Designing a helical binder for a prevent-host-death protein

Oily side chains and charged ones lie close together at this site, so a binder must shield the first kind from water without stranding the second or crowding them with like charges. The target is a prevent-host-death protein from an Acidobacteriota bacterium, possibly a single domain of it, and the binder is a three-helix miniprotein of 87 residues. Every structure and change in binding described here comes from a computer model, and none has been measured.

Target sequence: MLTYSTTVLGNGEICPISEMLGRRRVRAINPRSQEGRELLRSGQVTIQVRDGRCFSGMPVIEIFDRLVADVRREETDPSTDPRAREELGRLGETLSNQRDDYS

Starting binder: MEEEKEEIKLALAFLNHMLETTVDALKSLLKNKKASSKKIRAYIKFLQFVLDVRKRIIKNPEKGGDSFEDIIDIVEKYYEKVEKLPD

Folding the sequences together gives this model.
């Protein structure tokens, strides 16, 4: 599995919704705040894993490929509600298009 | 300005993270069959919203507008509404 850090967050992480869904909570650092600017100026740009914080990066194309595959799998599942199936189909197309535009 | 480019990268990283997290939540709901169709569709609509925001940022990176804090606040408030829907 590829590993990388994000330079946008300094040594802070953004993962508030993951914690609310039973994943570990992290706090975003606002880069425009005094604290955030100090973190960025210090050059701490790697992901820090402490106290169960869970931010990790992967290439955006790999993220989108995984998301497309997941959405398509749910779209083709026979038990999926027909209305949700239609919406999943559109979501998969949107993900595919943005994946191509980003690259 | 490099600080504006860093804000854009932060916003995109946040949005990409929201996509991953929300798709994982959607898969869990679909696998367990506990969530109502209304909640499932709301998650899908939220994902489309995040993708629309992401597309606007990528197409118009120099456009003044919402700050990174505004983007995070809007997206988090919308997600909370979706998550609070009855299963």

At the outset, binder helices 1 and 2 lie against target helices that present Phe64, Leu67, Leu88, Leu91 and Leu95. Mutations are always in the binder. Each variant is built on the running best, initially the starting design, and its mutations are kept only if it outperforms that design.

What happens with asparagine in place of Arg41, tyrosine in place of Leu51 and isoleucine in place of Glu83? Predicted affinity is much lower. In helix 2, Leu51 nestles among the target's Phe64, Thr94, Leu95 and Gln98, where a tyrosine ring may be too bulky. Arg41 touches the target's Arg83 and Glu87, while Glu83 has no steady partner. The variant cannot be placed reliably, so its contacts are unknown.

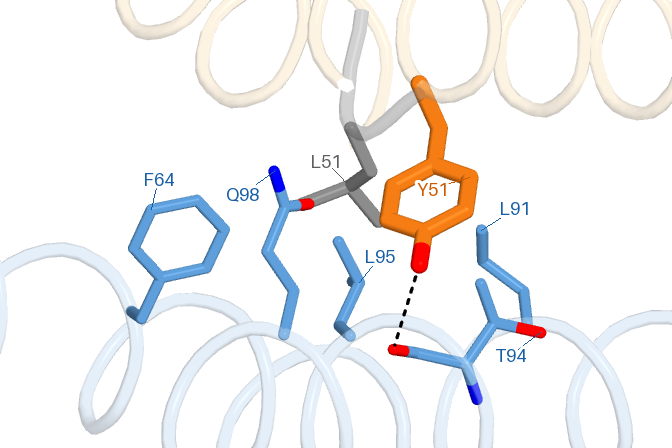
Tyrosine in place of Leu51 near target Phe64, Leu95 and Gln98, with the old side chain gray, the new one orange and target residues blue. Here and below, any dashes link polar atoms that lie close in one sampled model; the text counts only contacts that most of the models share.

How does the binder fare with tyrosine in place of Glu7, arginine in place of Val23 and valine in place of Leu47? It is far inferior by the score, and its position is uncertain. Glu7 makes no lasting contact, but Val23 and Leu47 cover the target's Leu67 and Leu91. Putting a charge against one leucine and shortening the reach toward the other could both be costly.

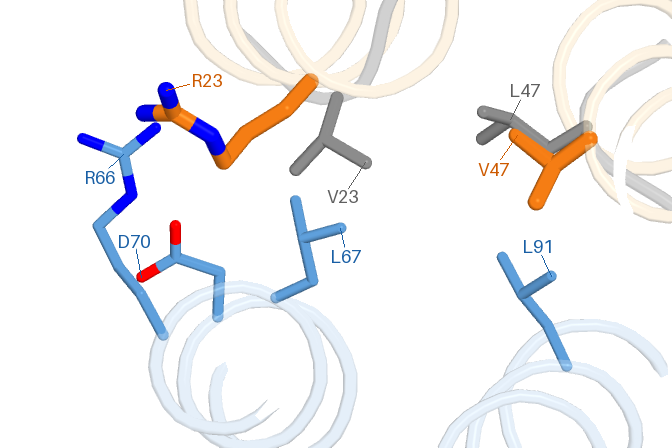
Arginine in place of Val23 and valine in place of Leu47, overlaid on the earlier pose near target Leu67 and Leu91.

What follows from phenylalanine in place of Lys27, methionine in place of Leu51 and proline in place of Glu83? Predicted affinity is lower, and no dependable arrangement emerges. Phenylalanine cannot reproduce the salt bridge from Lys27, in helix 1, to the target's Asp70. Methionine may also fit differently from leucine, and proline may disturb helix 3.

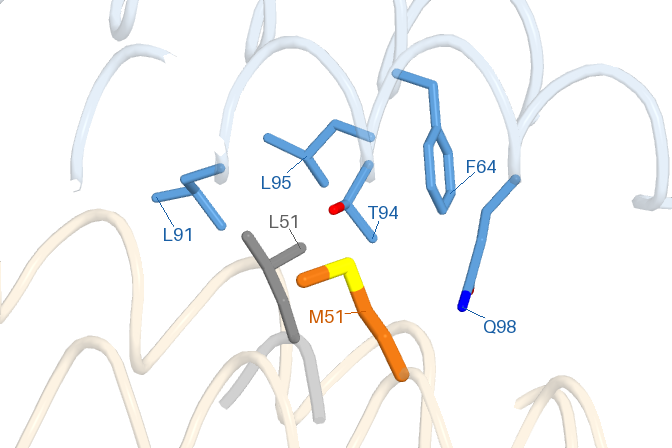
Methionine in place of Leu51, with target Phe64, Thr94, Leu95 and Gln98.

What about tyrosine in place of Lys27, glutamate in place of Lys55 and asparagine in place of Glu83? The score marks this variant as far inferior. Lys55 only grazes the target's Gln98, so the lost charge opposite target Asp70 is the more obvious suspect. Without a trustworthy model of the complex, that remains an inference.

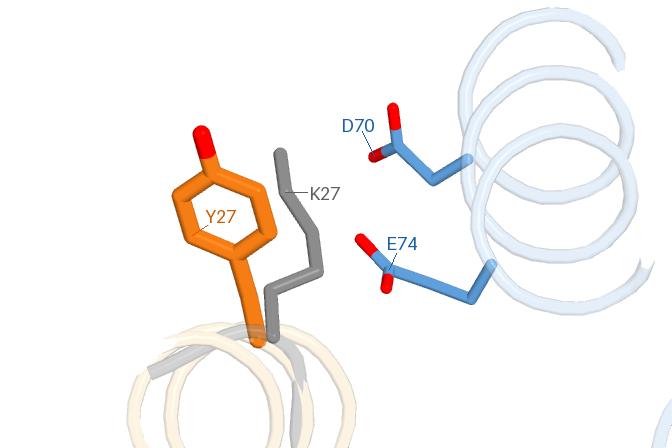
Tyrosine in place of Lys27, overlaid on the earlier pose beside target Asp70 and Glu74.

What is the effect of tyrosine in place of Lys33 and aspartate in place of Glu76? Predicted affinity is much lower, with no settled binding mode. Neither the loop lysine nor the helix 3 glutamate touches the target consistently, so the contacts do not explain this result.

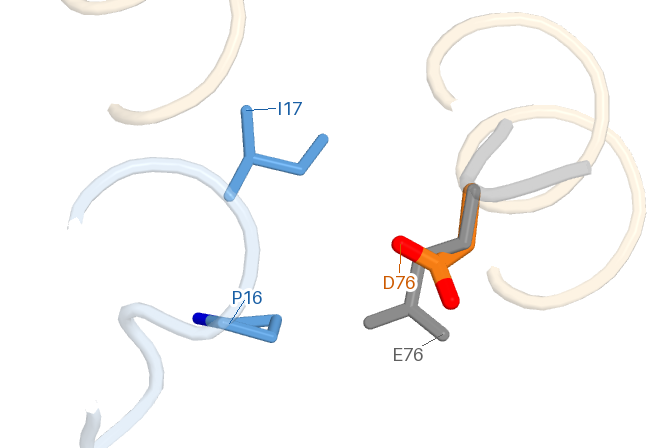
Aspartate in place of Glu76, overlaid on the earlier pose with target Pro16 and Ile17.

What comes of glycine in place of Leu26 and arginine in place of Lys27? By the score, the variant is far inferior, and its placement is doubtful. Arginine preserves the charge facing target Asp70. Leu26 merely brushes target Leu88, but glycine removes its bulk and tends to loosen helices, so the binder's own fold may suffer.

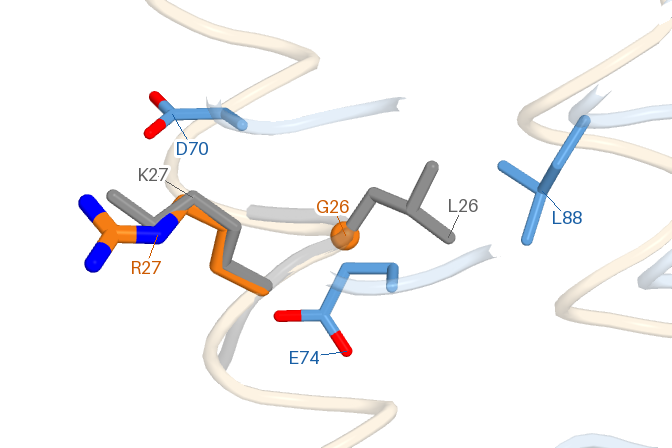
Glycine in place of Leu26 and arginine in place of Lys27, overlaid on the earlier pose near target Asp70, Glu74 and Leu88.

What happens with valine in place of Glu20, leucine in place of Gln48 and valine in place of Ile72? Predicted affinity is much higher, and the binder shifts. Position 20 leaves the target's Ile63 and a salt bridge with its Arg66 to rest on its Ile47. Leu48 gives up a hydrogen bond to target Thr94 but lies against that residue, Arg90 and Leu91. Val72 meets target Pro31, while binder Leu10 and Phe14 find new partners. Broader nonpolar contact plausibly explains the gain, though no single mutation can be credited. All three enter the running best.

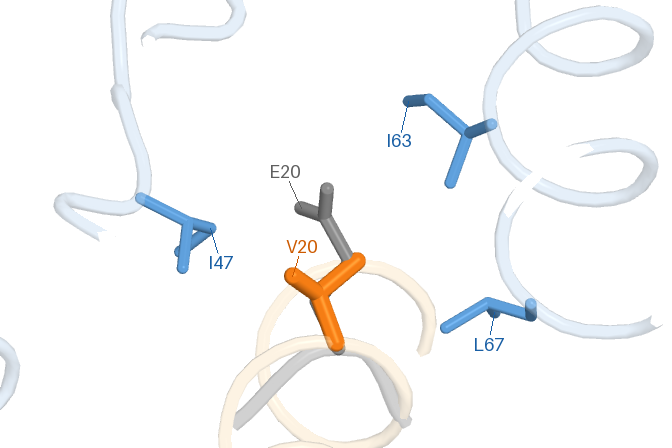
Valine in place of Glu20, with the old binder overlaid on the new pose near target Ile47, Ile63 and Leu67.

How do threonine in place of Val20 and tryptophan in place of Phe68 compare? Together they are inferior by the score. Thr20 moves from the target's Ile47 to its Phe55. Phe68, in helix 3, covers target Pro31, Arg37 and Leu40, whereas the larger tryptophan finds no stable contact. The binder shifts, and its Leu10 and Phe14 lose their recently gained partners, suggesting that these contacts depend on one another.

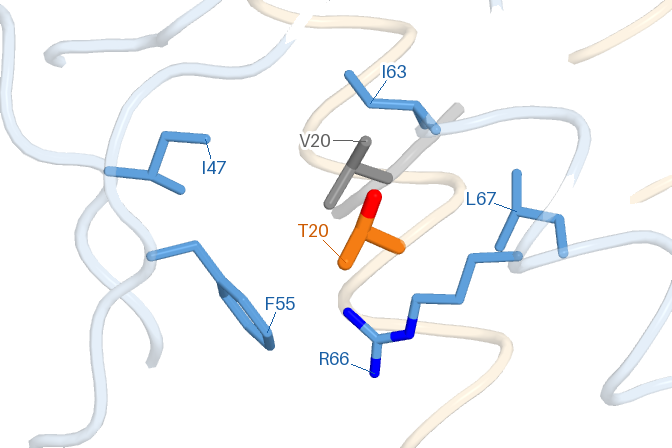
Threonine in place of Val20, with target Ile47, Phe55 and Ile63.

What results from methionine in place of Asn16 and arginine in place of Lys27? Predicted affinity is higher. Asn16 scarcely reaches the target, but the longer, nonpolar methionine settles against its Val60, Ile63 and Phe64. Arginine extends the lysine's salt bridge with target Asp70 to Asp51 and Glu74, despite nearing the target's positive Arg53 and Arg73. Binder Asp24 also gains a hydrogen bond to the backbone of target Arg50. Both mutations join the running best. Arginine's earlier poor showing may therefore reflect the accompanying glycine or the different background.

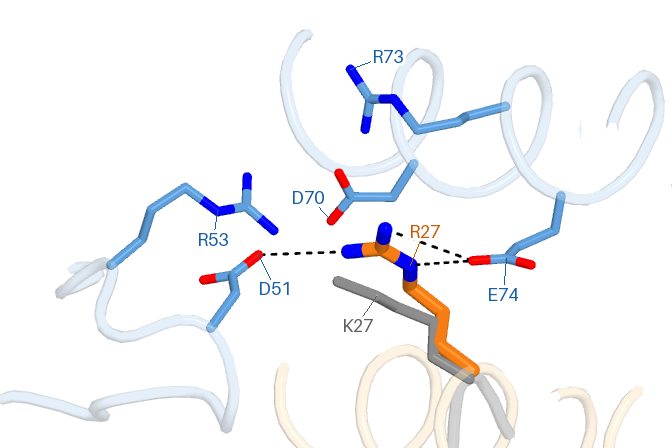
Arginine in place of Lys27, among target Asp51, Arg53, Asp70, Arg73 and Glu74.

What do isoleucine in place of Leu30 and methionine in place of Ile44 bring? They give a lower predicted affinity. Position 30 keeps target Leu88 but trades Glu74 for Ala84 and Glu87, while position 44 slides from target Glu87 and Leu88 toward Thr94. The binder moves and its Asp24 loses that backbone hydrogen bond, so shape appears to matter even among nonpolar residues.

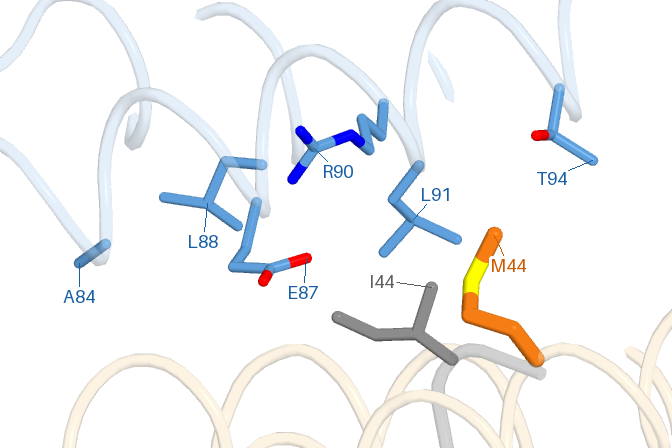
Methionine in place of Ile44, with target Glu87, Leu88, Leu91 and Thr94.

How does the design respond to tryptophan in place of Leu10, tyrosine in place of His17 and glutamine in place of Leu51? It is far inferior by the score. Trp10 keeps the leucine's partners, but Tyr17 exchanges the target's Leu2 and Tyr4 for its Pro31, which binder Phe68 loses. Gln51 adds a hydrogen bond to the backbone of target Leu95 yet no longer touches Phe64, perhaps a poor trade in an oily pocket.

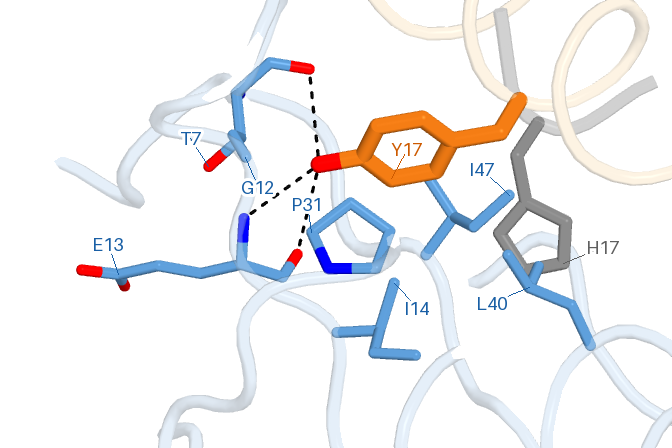
Tyrosine in place of His17, with target Pro31, Leu40 and Ile47.

What about aspartate in place of Leu10, glutamate in place of Ser37 and leucine in place of Ile44? Predicted affinity comes out much lower. Asp10 forms salt bridges with the target's Arg37 and Arg41, Glu37 forms one with its Arg83, and Leu44 keeps the isoleucine's partners. However, position 10 stops packing against target Leu40 and Arg41. Charge pairs exposed to water may not repay that loss.

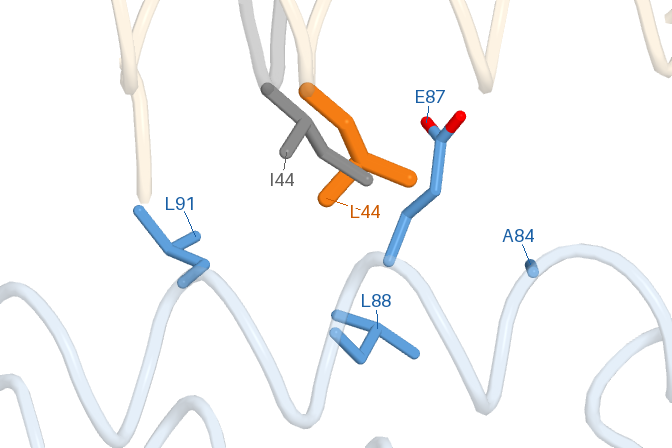
Leucine in place of Ile44, with target Glu87, Leu88 and Leu91.

What follows from threonine in place of Val23, histidine in place of Arg41 and isoleucine in place of Leu51? The score rates this variant inferior. Thr23 still touches target Leu67, though with a more polar side chain, and His41 gains a hydrogen bond to target Glu87. Ile51 loses target Phe64, and binder Arg54 loses its hydrogen bond to target Gln98, hinting that leucine's shape suits this pocket better.

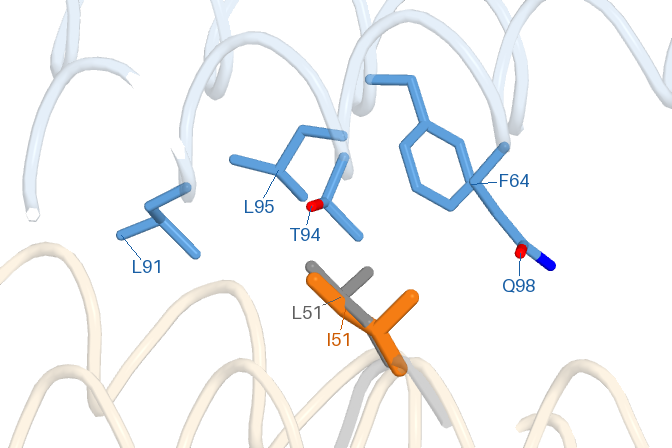
Isoleucine in place of Leu51, with target Phe64, Thr94, Leu95 and Gln98.

What is the effect of lysine in place of Leu30, leucine in place of Lys59 and isoleucine in place of Tyr79? Predicted affinity is essentially unchanged, so the running best stands. Lys30 leaves target Leu88 for salt bridges with Glu74 and Asp77 and a hydrogen bond to Thr80. Position 59 still touches target Tyr102, and position 79 stays clear. Binder Asp24 loses its backbone hydrogen bond, so gains and losses may cancel.

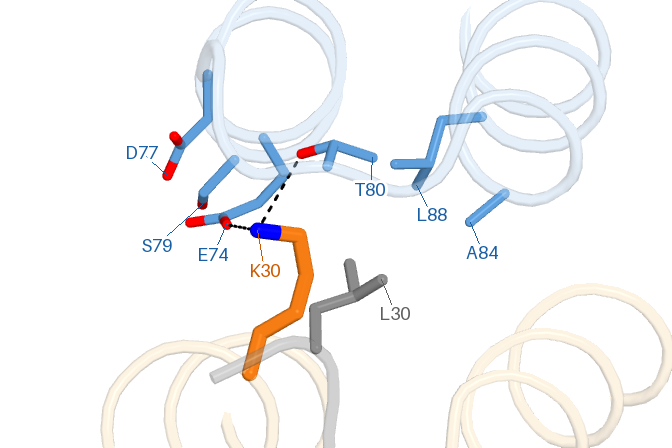
Lysine in place of Leu30, with target Glu74, Asp77, Thr80 and Leu88.

How does the binder fare with leucine in place of Lys31, proline in place of Arg41 and valine in place of Leu48? Its predicted affinity is far lower. Position 31 loses a salt bridge to target Glu74, and proline, which may also distort helix 2, hardly reaches target Glu87. The shorter Val48 only skims target Leu91 and loses Thr94.

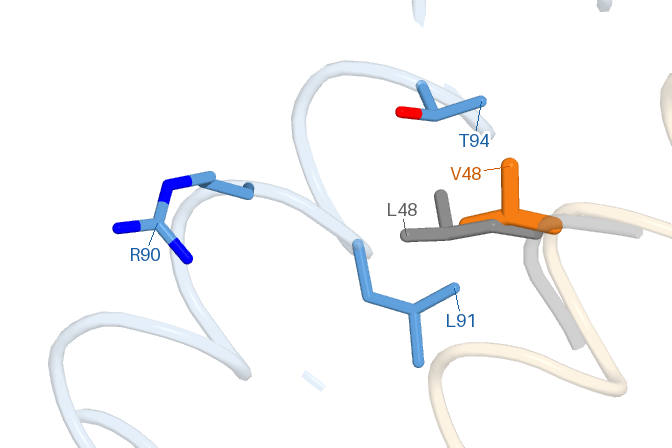
Valine in place of Leu48, with target Arg90, Leu91 and Thr94.

What comes of lysine in place of Met16, methionine in place of Asp24 and aspartate in place of Ser28? This variant is far inferior by the score. Lys16 brings charge to a nonpolar patch, keeping target Val60 but losing Ile63 and Phe64. Met24 forfeits the salt bridge and hydrogen bond to target Arg50, and Asp28 loses contact with that arginine too. The binder shifts, probably because helix 1 is loosened at both sites.

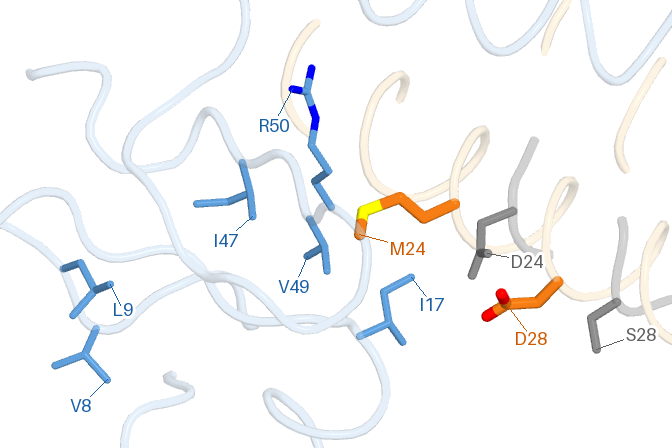
Methionine in place of Asp24 and aspartate in place of Ser28, with target Ile47, Val49 and Arg50.

The best design overall carries Met16, Val20, Arg27, Leu48 and Val72. Its predicted affinity is much higher than the starting design's, and its interface is modelled with confidence.

Final binder: MEEEKEEIKLALAFLMHMLVTTVDALRSLLKNKKASSKKIRAYIKFLLFVLDVRKRIIKNPEKGGDSFEDIVDIVEKYYEKVEKLPD

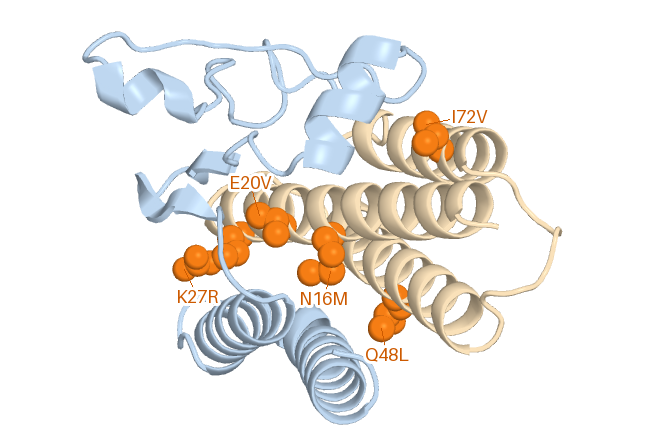
The final complex, with the target pale blue, the binder pale orange and side chains that differ from the start as orange spheres.

Although mutations are only ever tested in groups, the predictions favor a consistent pattern of well-fitted nonpolar side chains. Binder Met16, Val20 and Val23 cover target Phe64, Ile47 and Leu67. Binder Ile44, Leu47, Leu48 and Leu51 follow the target helix from Leu88 to Leu95, while Leu10, Phe68 and Val72 cover the patch around target Pro31 and Leu40. Alongside these, the predictions favor positive charge at binder positions 27 and 31, facing the acidic cluster around target Glu74, and aspartate at 24 for target Arg50. They disfavor charge at binder positions 10, 16 and 23, replacing Leu51, enlarging Phe68, shortening Leu48, and putting glycine or proline within the helices. Extra salt bridges do not appear to make up for lost packing.